Biochemist: The target is a DNA-binding HxlR family transcriptional regulator from Actinomycetes, possibly just one domain of it: MSIAIDVVGGKWKLHLMWVLAEGPQRFGQIRRLLTGVSEKVLAENLRHLEAAGVVHREIYPEIPPRVEYSLTPRGEELSEALSALEAWGDKHRDHVLSCELSTA

The starting binder is a nanobody: EVQVVESGGGLVQPGGSLRLSCAASGFKHFGLLVILGWYRQAPGNQHERVAIIFDDGTTHYPDSVKGRFTISRDNAKNTGYLQMNSLKSEDTAVYYCAAFDLVDDFKVYWGQGTQVTVSS

Structure prediction before any mutation:
């Protein structure tokens, strides 16, 4: 759990996992899908996910060069795990919110 | 405003070396989002890519220059370089630096070109 949180922690990394689950994307495509993220923050988060081995960066040496980001097999496994957590949260939403109000 | 300016061209004998510089200014995130390439055009020919360096330092070369040319960058100075060794007469061309901003992957910023002439 703590290793997975370290990989996807922060405001934008989960959104990136979501966007890339649909297939390879160019930087501009990702930015248009993630409204409000700065170019610098997006680039830094993509490099972090690449360094963690969950995102792959493919370089096509055309003119001009084309660069695409996608999930690695490790990233696909993580995406499935995150989907399972989201499903659990959706299923138990009302109960969890009730408990939060009781403890707040 | 974005500008790309080459320097370092000149006349050199076969087997010699030259180092070209590419000064890139006006980019907001040069070290994060900008890819540099060197291209050349001899009279009557189309542009040929001779080197490309990505923001992460990854490089690519065609076989015609591999082992002889080295592209590099100094992100602190917003500058790229092309070290050309073992020059041949076939390397004679106008050399252009190009900058590609990943934010707008269809826009290319070209320099004015610098002449490299390899002749005895």
């Amino acid at each position: 759990m703590s290793i997975a949180i370290d990989v996807v922690g922060g405001k934008w990394k989960l959104h990136l996992m979501w966007v890339l689950a649909e297939g390879p994307q160019r930087f501009g495509q990702i930015r248009r899908l993630l409204t409000g993220v700065s170019e610098k923050v997006l680039a830094e988060n993509l490099r972090h996910l690449e360094a963690a081995g969950v995102v792959h960066r493919e370089i096509y040496p055309e003119i001009p060069p084309r660069v695409e980001y996608s999930l690695t097999p490790r990233g696909e496994e993580l995406s499935e795990a995150l989907s399972a957590l989201e499903a659990w949260g959706d299923k138990h939403r009302d109960h969890v919110l009730s408990c939060e109000l009781s403890t707040a | 405003e974005v500008q790309v300016v080459e320097s370092g061209g000149g006349l050199v004998q076969p087997g010699g070396s030259l180092r070209l510089s590419c000064a890139a200014s006006g980019f907001k995130h040069f070290g994060l989002l900008v890819i540099l390439g060197w291209y050349r055009q001899a009279p009557g020919n189309q542009h040929e890519r001779v080197a490309i360096i990505f923001d992460d330092g990854t490089t690519h070369y065609p076989d015609s220059v591999k082992g002889r040319f080295t592209i590099s960058r100094d992100n602190a100075k917003n500058t790229g370089y092309l070290q050309m060794n073992s020059l041949k007469s076939e390397d004679t061309a106008v050399y252009y630096c190009a900058a590609f901003d990943l934010v707008d992957d269809f826009k290319v910023y070209w320099g004015q070109g610098t002449q490299v002439t390899v002749s005895s």

How does it sit on the target?

Structural biologist: All structures and outcomes here are computed predictions, without experimental confirmation. Numbering is sequential along each chain, not an antibody scheme.

The binder's I35, Y39, R49, I52, F54, F100 and L102 gather around the target's P61 to P65 loop and its flanking strands. Binder L32, L33 and V103 lie against target helices. Binder D55, D56 and D105 form salt bridges with target arginines.

Biochemist: Binder H29 grazes target E39 and K40, and binder F100 rests on target P64 and P65. Compared with the starting sequence, does H29N+F100W improve binding?

Structural biologist: Yes, predicted binding improves, and this design becomes the parent sequence. N29 hydrogen-bonds to target E39, while W100 covers the same prolines. Either the new bond or the broader ring could be responsible, since they arrive together.

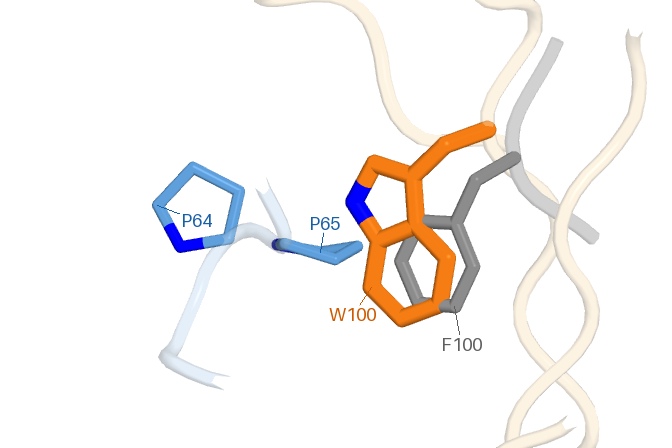
F100W beside target P64 and P65, with the old side chain gray, the new one orange and target residues blue. In every panel, a dashed line is a polar contact in that particular model; the text follows the consensus of the predictions, so the two can differ.

Biochemist: Binder D55 forms salt bridges with target R47 and R57. Does D55I damage the interface?

Structural biologist: Yes, predicted binding suffers badly, so the parent sequence stays. The binder can no longer be placed reliably. Isoleucine offers the arginines no countercharge, which probably explains the loss.

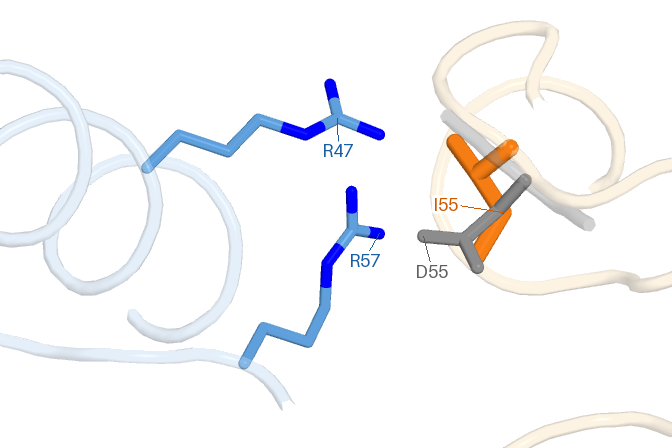
D55I with target R47 and R57.

Biochemist: Binder D105 lies against target R26 in a salt bridge. Does D105Y bring stronger binding?

Structural biologist: No, predicted binding matches the parent sequence, and the swap is not kept. Y105 contacts target R26, P64 and R66, so ring packing may make up for the lost charge pair.

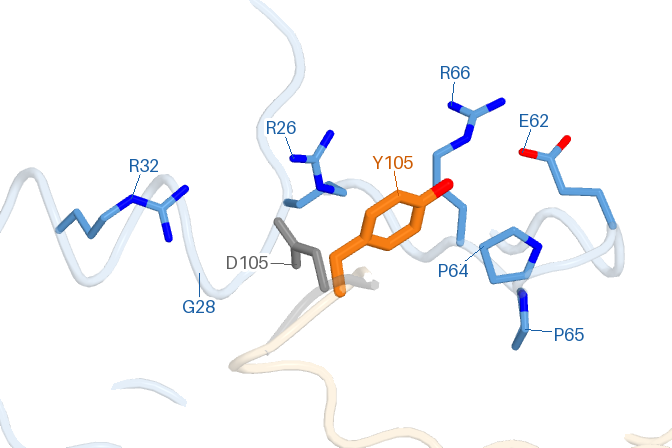
D105Y with target residues including R26, P64 and R66.

Biochemist: Binder K28 only brushes target E39. Does K28H help, hurt or make no difference?

Structural biologist: It is neutral in the prediction, so K28 stays. Histidine makes equally faint contact with E39, probably too peripheral to matter here.

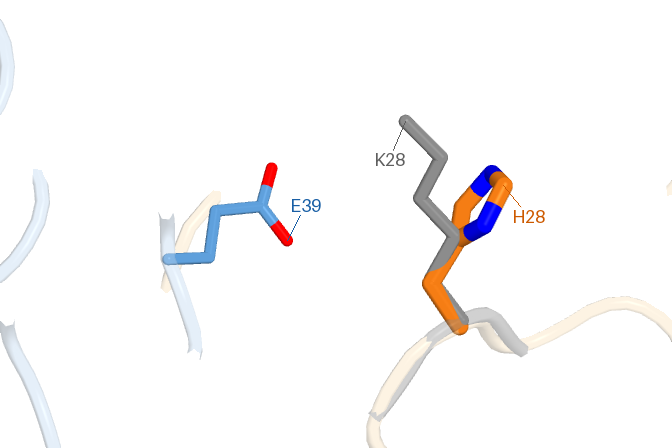
K28H with target E39.

Biochemist: Binder V103 sits against target F27 and E39. Does V103K give the target a stronger partner?

Structural biologist: Yes, a stronger predicted partner, and K103 joins the parent sequence. It contacts E39, and its positive charge plausibly suits that acidic neighbor, although no salt bridge appears between them. Elsewhere, binder D105 gains a salt bridge to target R32, while binder N29 loses its hydrogen bond.

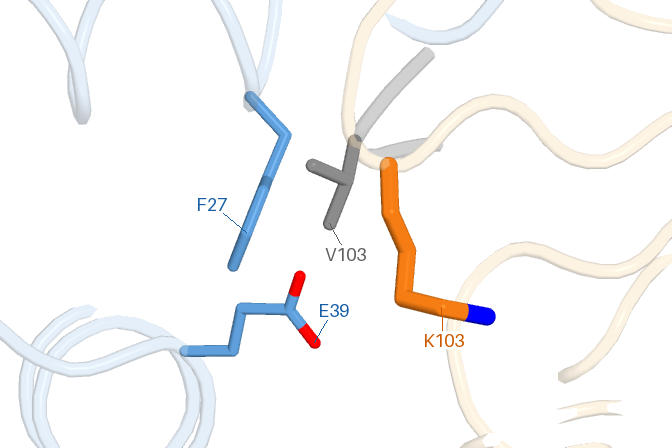
V103K with target F27 and E39.

Biochemist: Binder T58 skims target I59. Binder D104 pairs with target R31 but also lies near the like charge of target E39. Does T58G+D104I leave binding better or worse?

Structural biologist: Worse, as modelled, and neither swap is kept. G58 just reaches target R57, I104 finds no consistent partner, and the binder shifts, taking its I35 off target P65. Losing the salt bridge may outweigh any relief from repulsion, but glycine could also loosen CDR2.

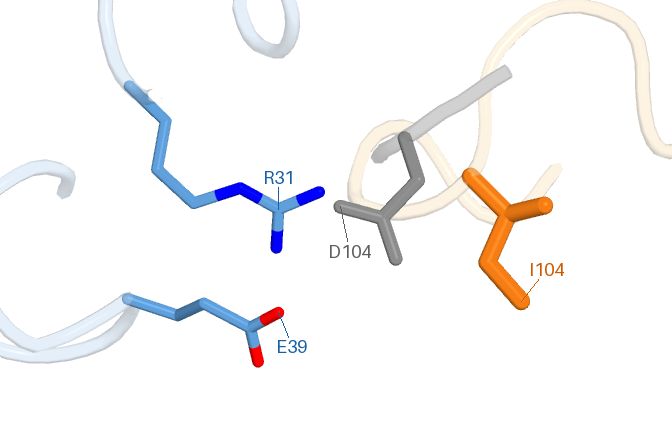
D104I with target R31 and E39.

Biochemist: In the parent sequence, binder D55 now pairs with target R57 alone. Does D55P improve binding?

Structural biologist: No, predicted binding declines steeply, and D55 stays. P55 has no stable contact, and the binder moves, losing contacts with target P61, P65 and V67. Proline removes the charge and restricts the backbone, and both may cost something.

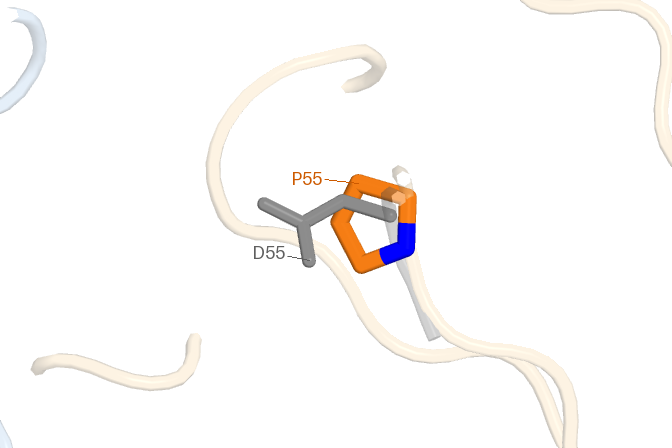
D55P, with the old binder laid onto the new pose.

Biochemist: Binder I52 touches target P65, and binder D55 has that bridge to target R57. Does I52M+D55W damage the interface?

Structural biologist: Yes, binding is expected to suffer greatly, so both are dropped. In a shifted pose, M52 touches target I59 and P65, while W55 hardly reaches target R57 and Y69. The other D55 swaps make the missing acid the main suspect, and methionine's own effect is unknown.

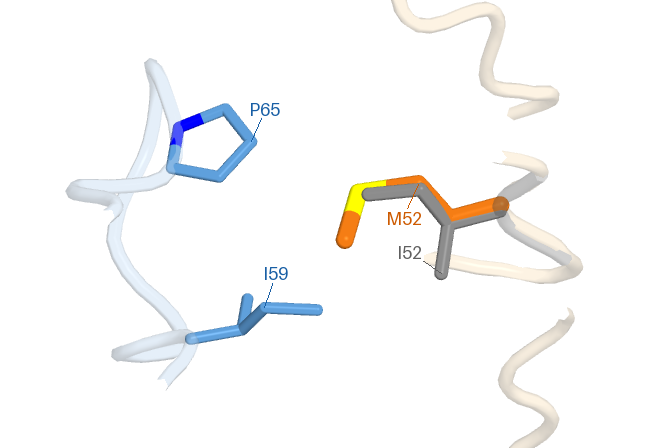
I52M with target I59 and P65, the old binder laid onto the new pose.

Biochemist: Binder K28 now rests against target E39, and binder D105 pairs with target R32. Does K28T+D105P produce stronger binding?

Structural biologist: No, predicted binding weakens sharply, and the parent sequence stands. T28 only grazes target E39, and P105 has faint contact with target R26, P64 and P65. Both positions tolerate an earlier swap, so proline distorting CDR3 is a reasonable guess, but threonine could contribute too.

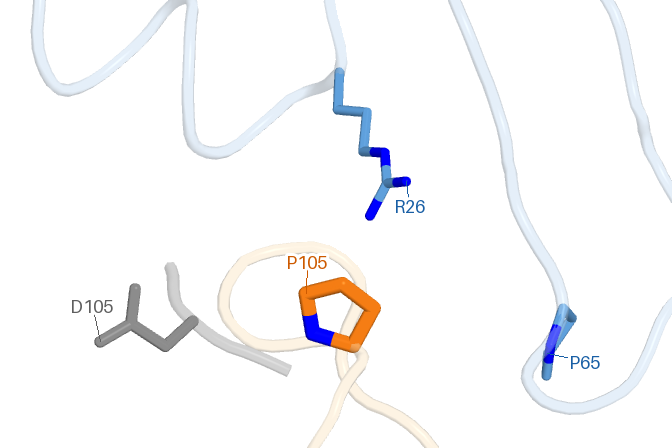
D105P with target R26 and P65, the old binder laid onto the new pose.

Biochemist: Binder L32 leans on target A43. How does L32Q rate: helpful, harmful or neutral?

Structural biologist: Very harmful in the prediction, so L32 stays. Q32 still touches A43, and the contacts do not explain the drop. Possibly a polar amide is a poor replacement for leucine against alanine's methyl group.

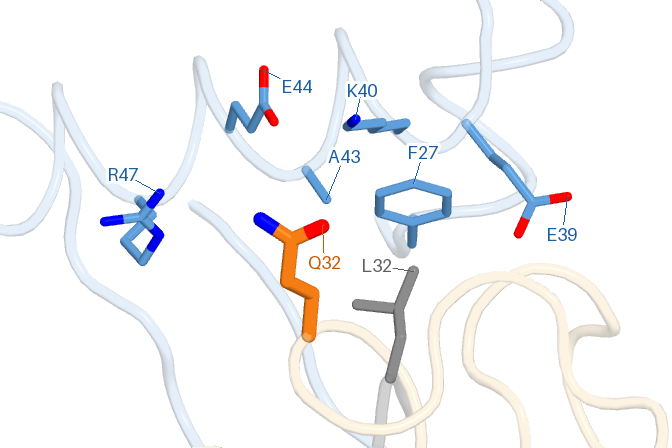
L32Q with target residues including K40, A43 and R47.

Biochemist: Binder W100 now rests on target P65 alone. Does W100Y make a stronger partner?

Structural biologist: Yes, a stronger one by prediction, and Y100 enters the parent sequence. It contacts both P64 and P65 of the target. Aromatic faces stack well against proline rings, and the smaller tyrosine may fit this pair better than tryptophan does.

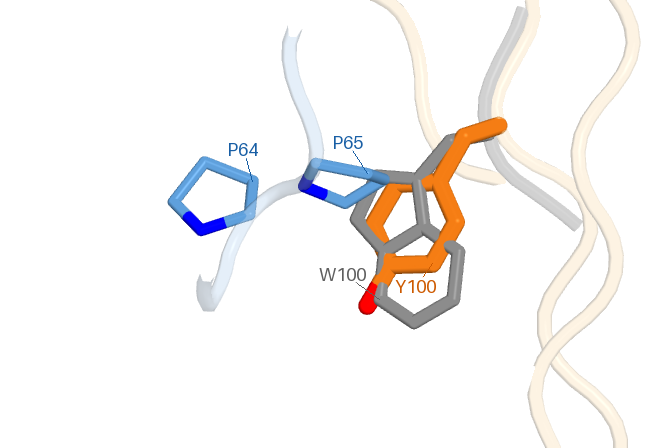
W100Y with target P64 and P65.

Biochemist: Binder K103 lies against target E39. Is binding better or worse with K103N?

Structural biologist: Predicted binding is worse, so lysine stays. N103 touches target F27 and hydrogen-bonds to target R31 and E39, yet binder L32, L33 and L102 lose contacts with target A43, V67 and R66, respectively. The new bonds apparently do not repay the lost charge and packing.

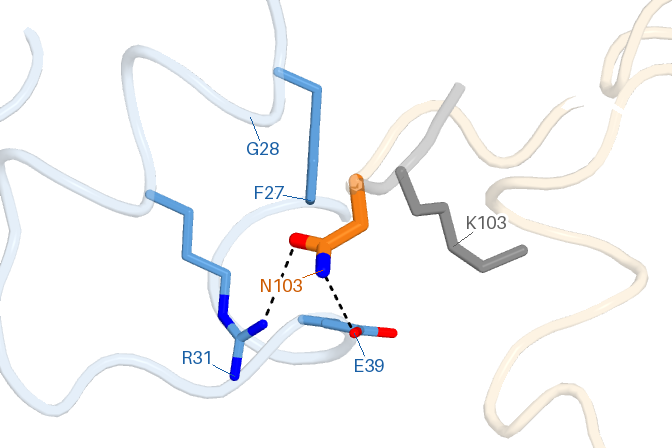
K103N with target F27, G28, R31 and E39.

Biochemist: Binder I35 touches target P65, and binder Y100 covers target P64 and P65. Does I35Y+Y100V improve on the parent sequence?

Structural biologist: No, computed binding falls a long way, and neither swap is kept. The binder's placement is too uncertain to read contacts from. Crowding at 35, loss of the ring at 100, or both could spoil the fit around the prolines.

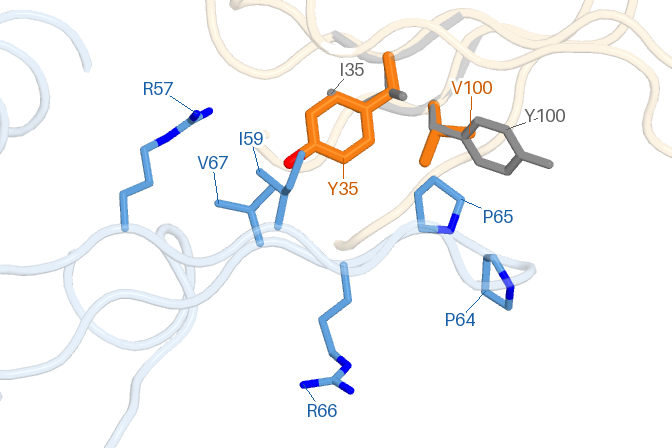
I35Y+Y100V laid onto the earlier design's pose, with target residues including P64, P65 and V67.

Biochemist: With binder D105 now paired to target R32, does D105Y damage the interface?

Structural biologist: No, predicted binding holds, though the parent sequence keeps D105. Y105 lies against R32, and binder D104 picks up a salt bridge to that arginine, which may compensate.

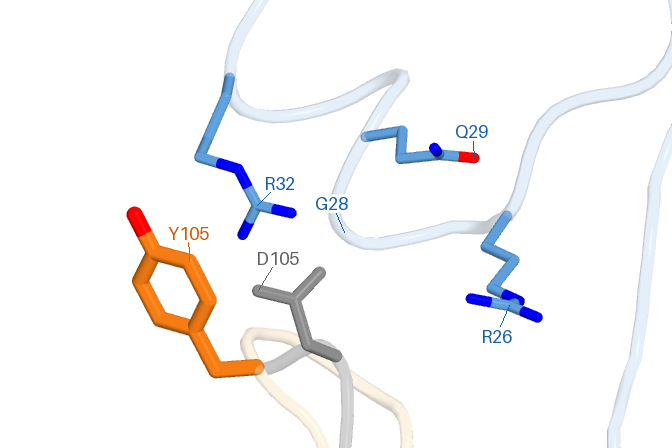
D105Y with target R26, G28, Q29 and R32.

Biochemist: Binder I35 sits against target P65. Does I35L bring stronger binding?

Structural biologist: No, modelled binding weakens, and I35 stays. L35 leaves P65 and only brushes target I59 and V67. The pose shifts, and binder R49 loses its hydrogen bond to the backbone of target P61. Since the two side chains are equal in size and both hydrophobic, shape probably matters here.

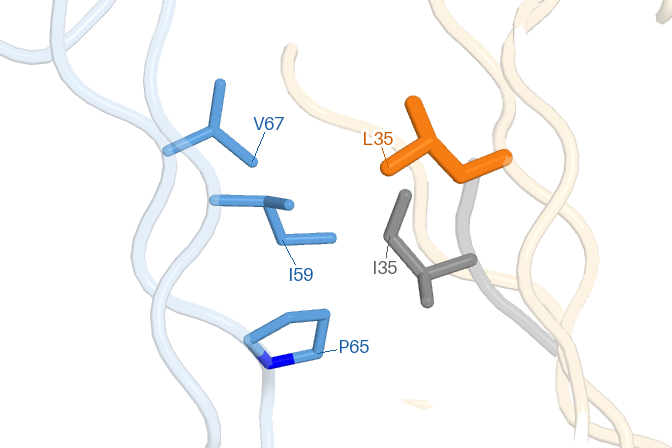
I35L with target I59, P65 and V67.

Biochemist: Binder D105 has its salt bridge to target R32. Does D105E help, hurt or change nothing?

Structural biologist: It is predicted to be neutral and is not carried forward. E105 makes the same bridge, suggesting there is room for the longer acid.

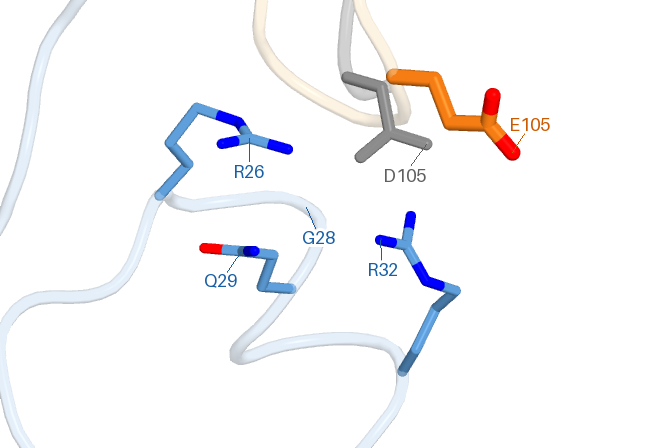
D105E with target R26, G28, Q29 and R32.

Biochemist: Binder Y100 covers target P64 and P65, and binder D104 pairs with target R31. Does Y100F+D104S give the target a stronger partner?

Structural biologist: No, a far weaker predicted one, so both are dropped. F100 still covers the prolines, while S104 makes a hydrogen bond to R31 in place of the salt bridge. That points toward the lost charge, but a role for tyrosine's hydroxyl cannot be excluded.

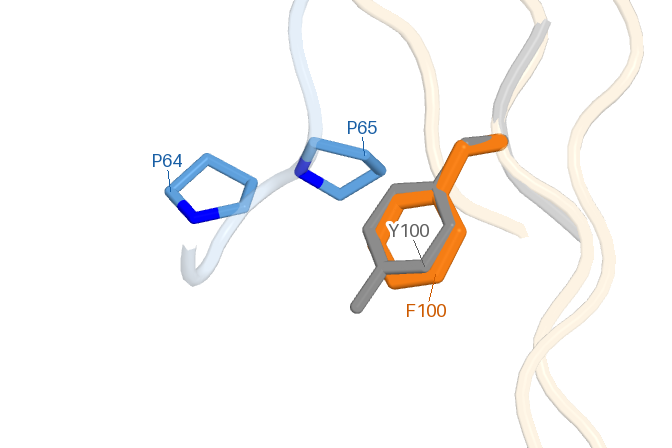
Y100F with target P64 and P65.

Biochemist: Which design comes out best overall?

Structural biologist: The one carrying H29N+F100Y+V103K relative to the start: EVQVVESGGGLVQPGGSLRLSCAASGFKNFGLLVILGWYRQAPGNQHERVAIIFDDGTTHYPDSVKGRFTISRDNAKNTGYLQMNSLKSEDTAVYYCAAYDLKDDFKVYWGQGTQVTVSS

Its predicted binding is far better than the starting design's, with moderate confidence in the modelled interface.

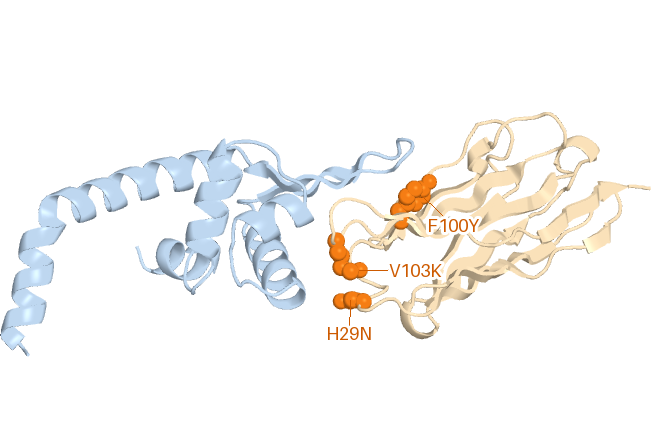
The whole final complex, with the target pale blue, the binder pale orange and side chains that differ from the start as orange spheres.

Biochemist: What does this target want from a binder?

Structural biologist: The predictions favor a close fit around the target's P64 and P65. On the binder, tyrosine beats tryptophan at 100, and isoleucine beats leucine at 35. Binder I52 and F54 add packing there, and binder R49 hydrogen-bonds to the loop's backbone, though none of those three is tested alone.

They also favor complementary charges. The clearest case is binder D55 facing target R57. Binder D104 facing target R31 looks useful too, but it is only ever swapped alongside another residue. Along the target's helices, the predictions prefer lysine at binder 103 beside target E39, and leucine at binder 32 against target A43. Binder 105 is more permissive, accepting aspartate, glutamate or tyrosine.

The predictions argue against giving up the acid at 55, putting glutamine at 32 or reshaping the side chain at 35. Less certainly, because those swaps come in pairs, they also disfavor an uncharged 104, a small aliphatic residue at 100 and proline at 105.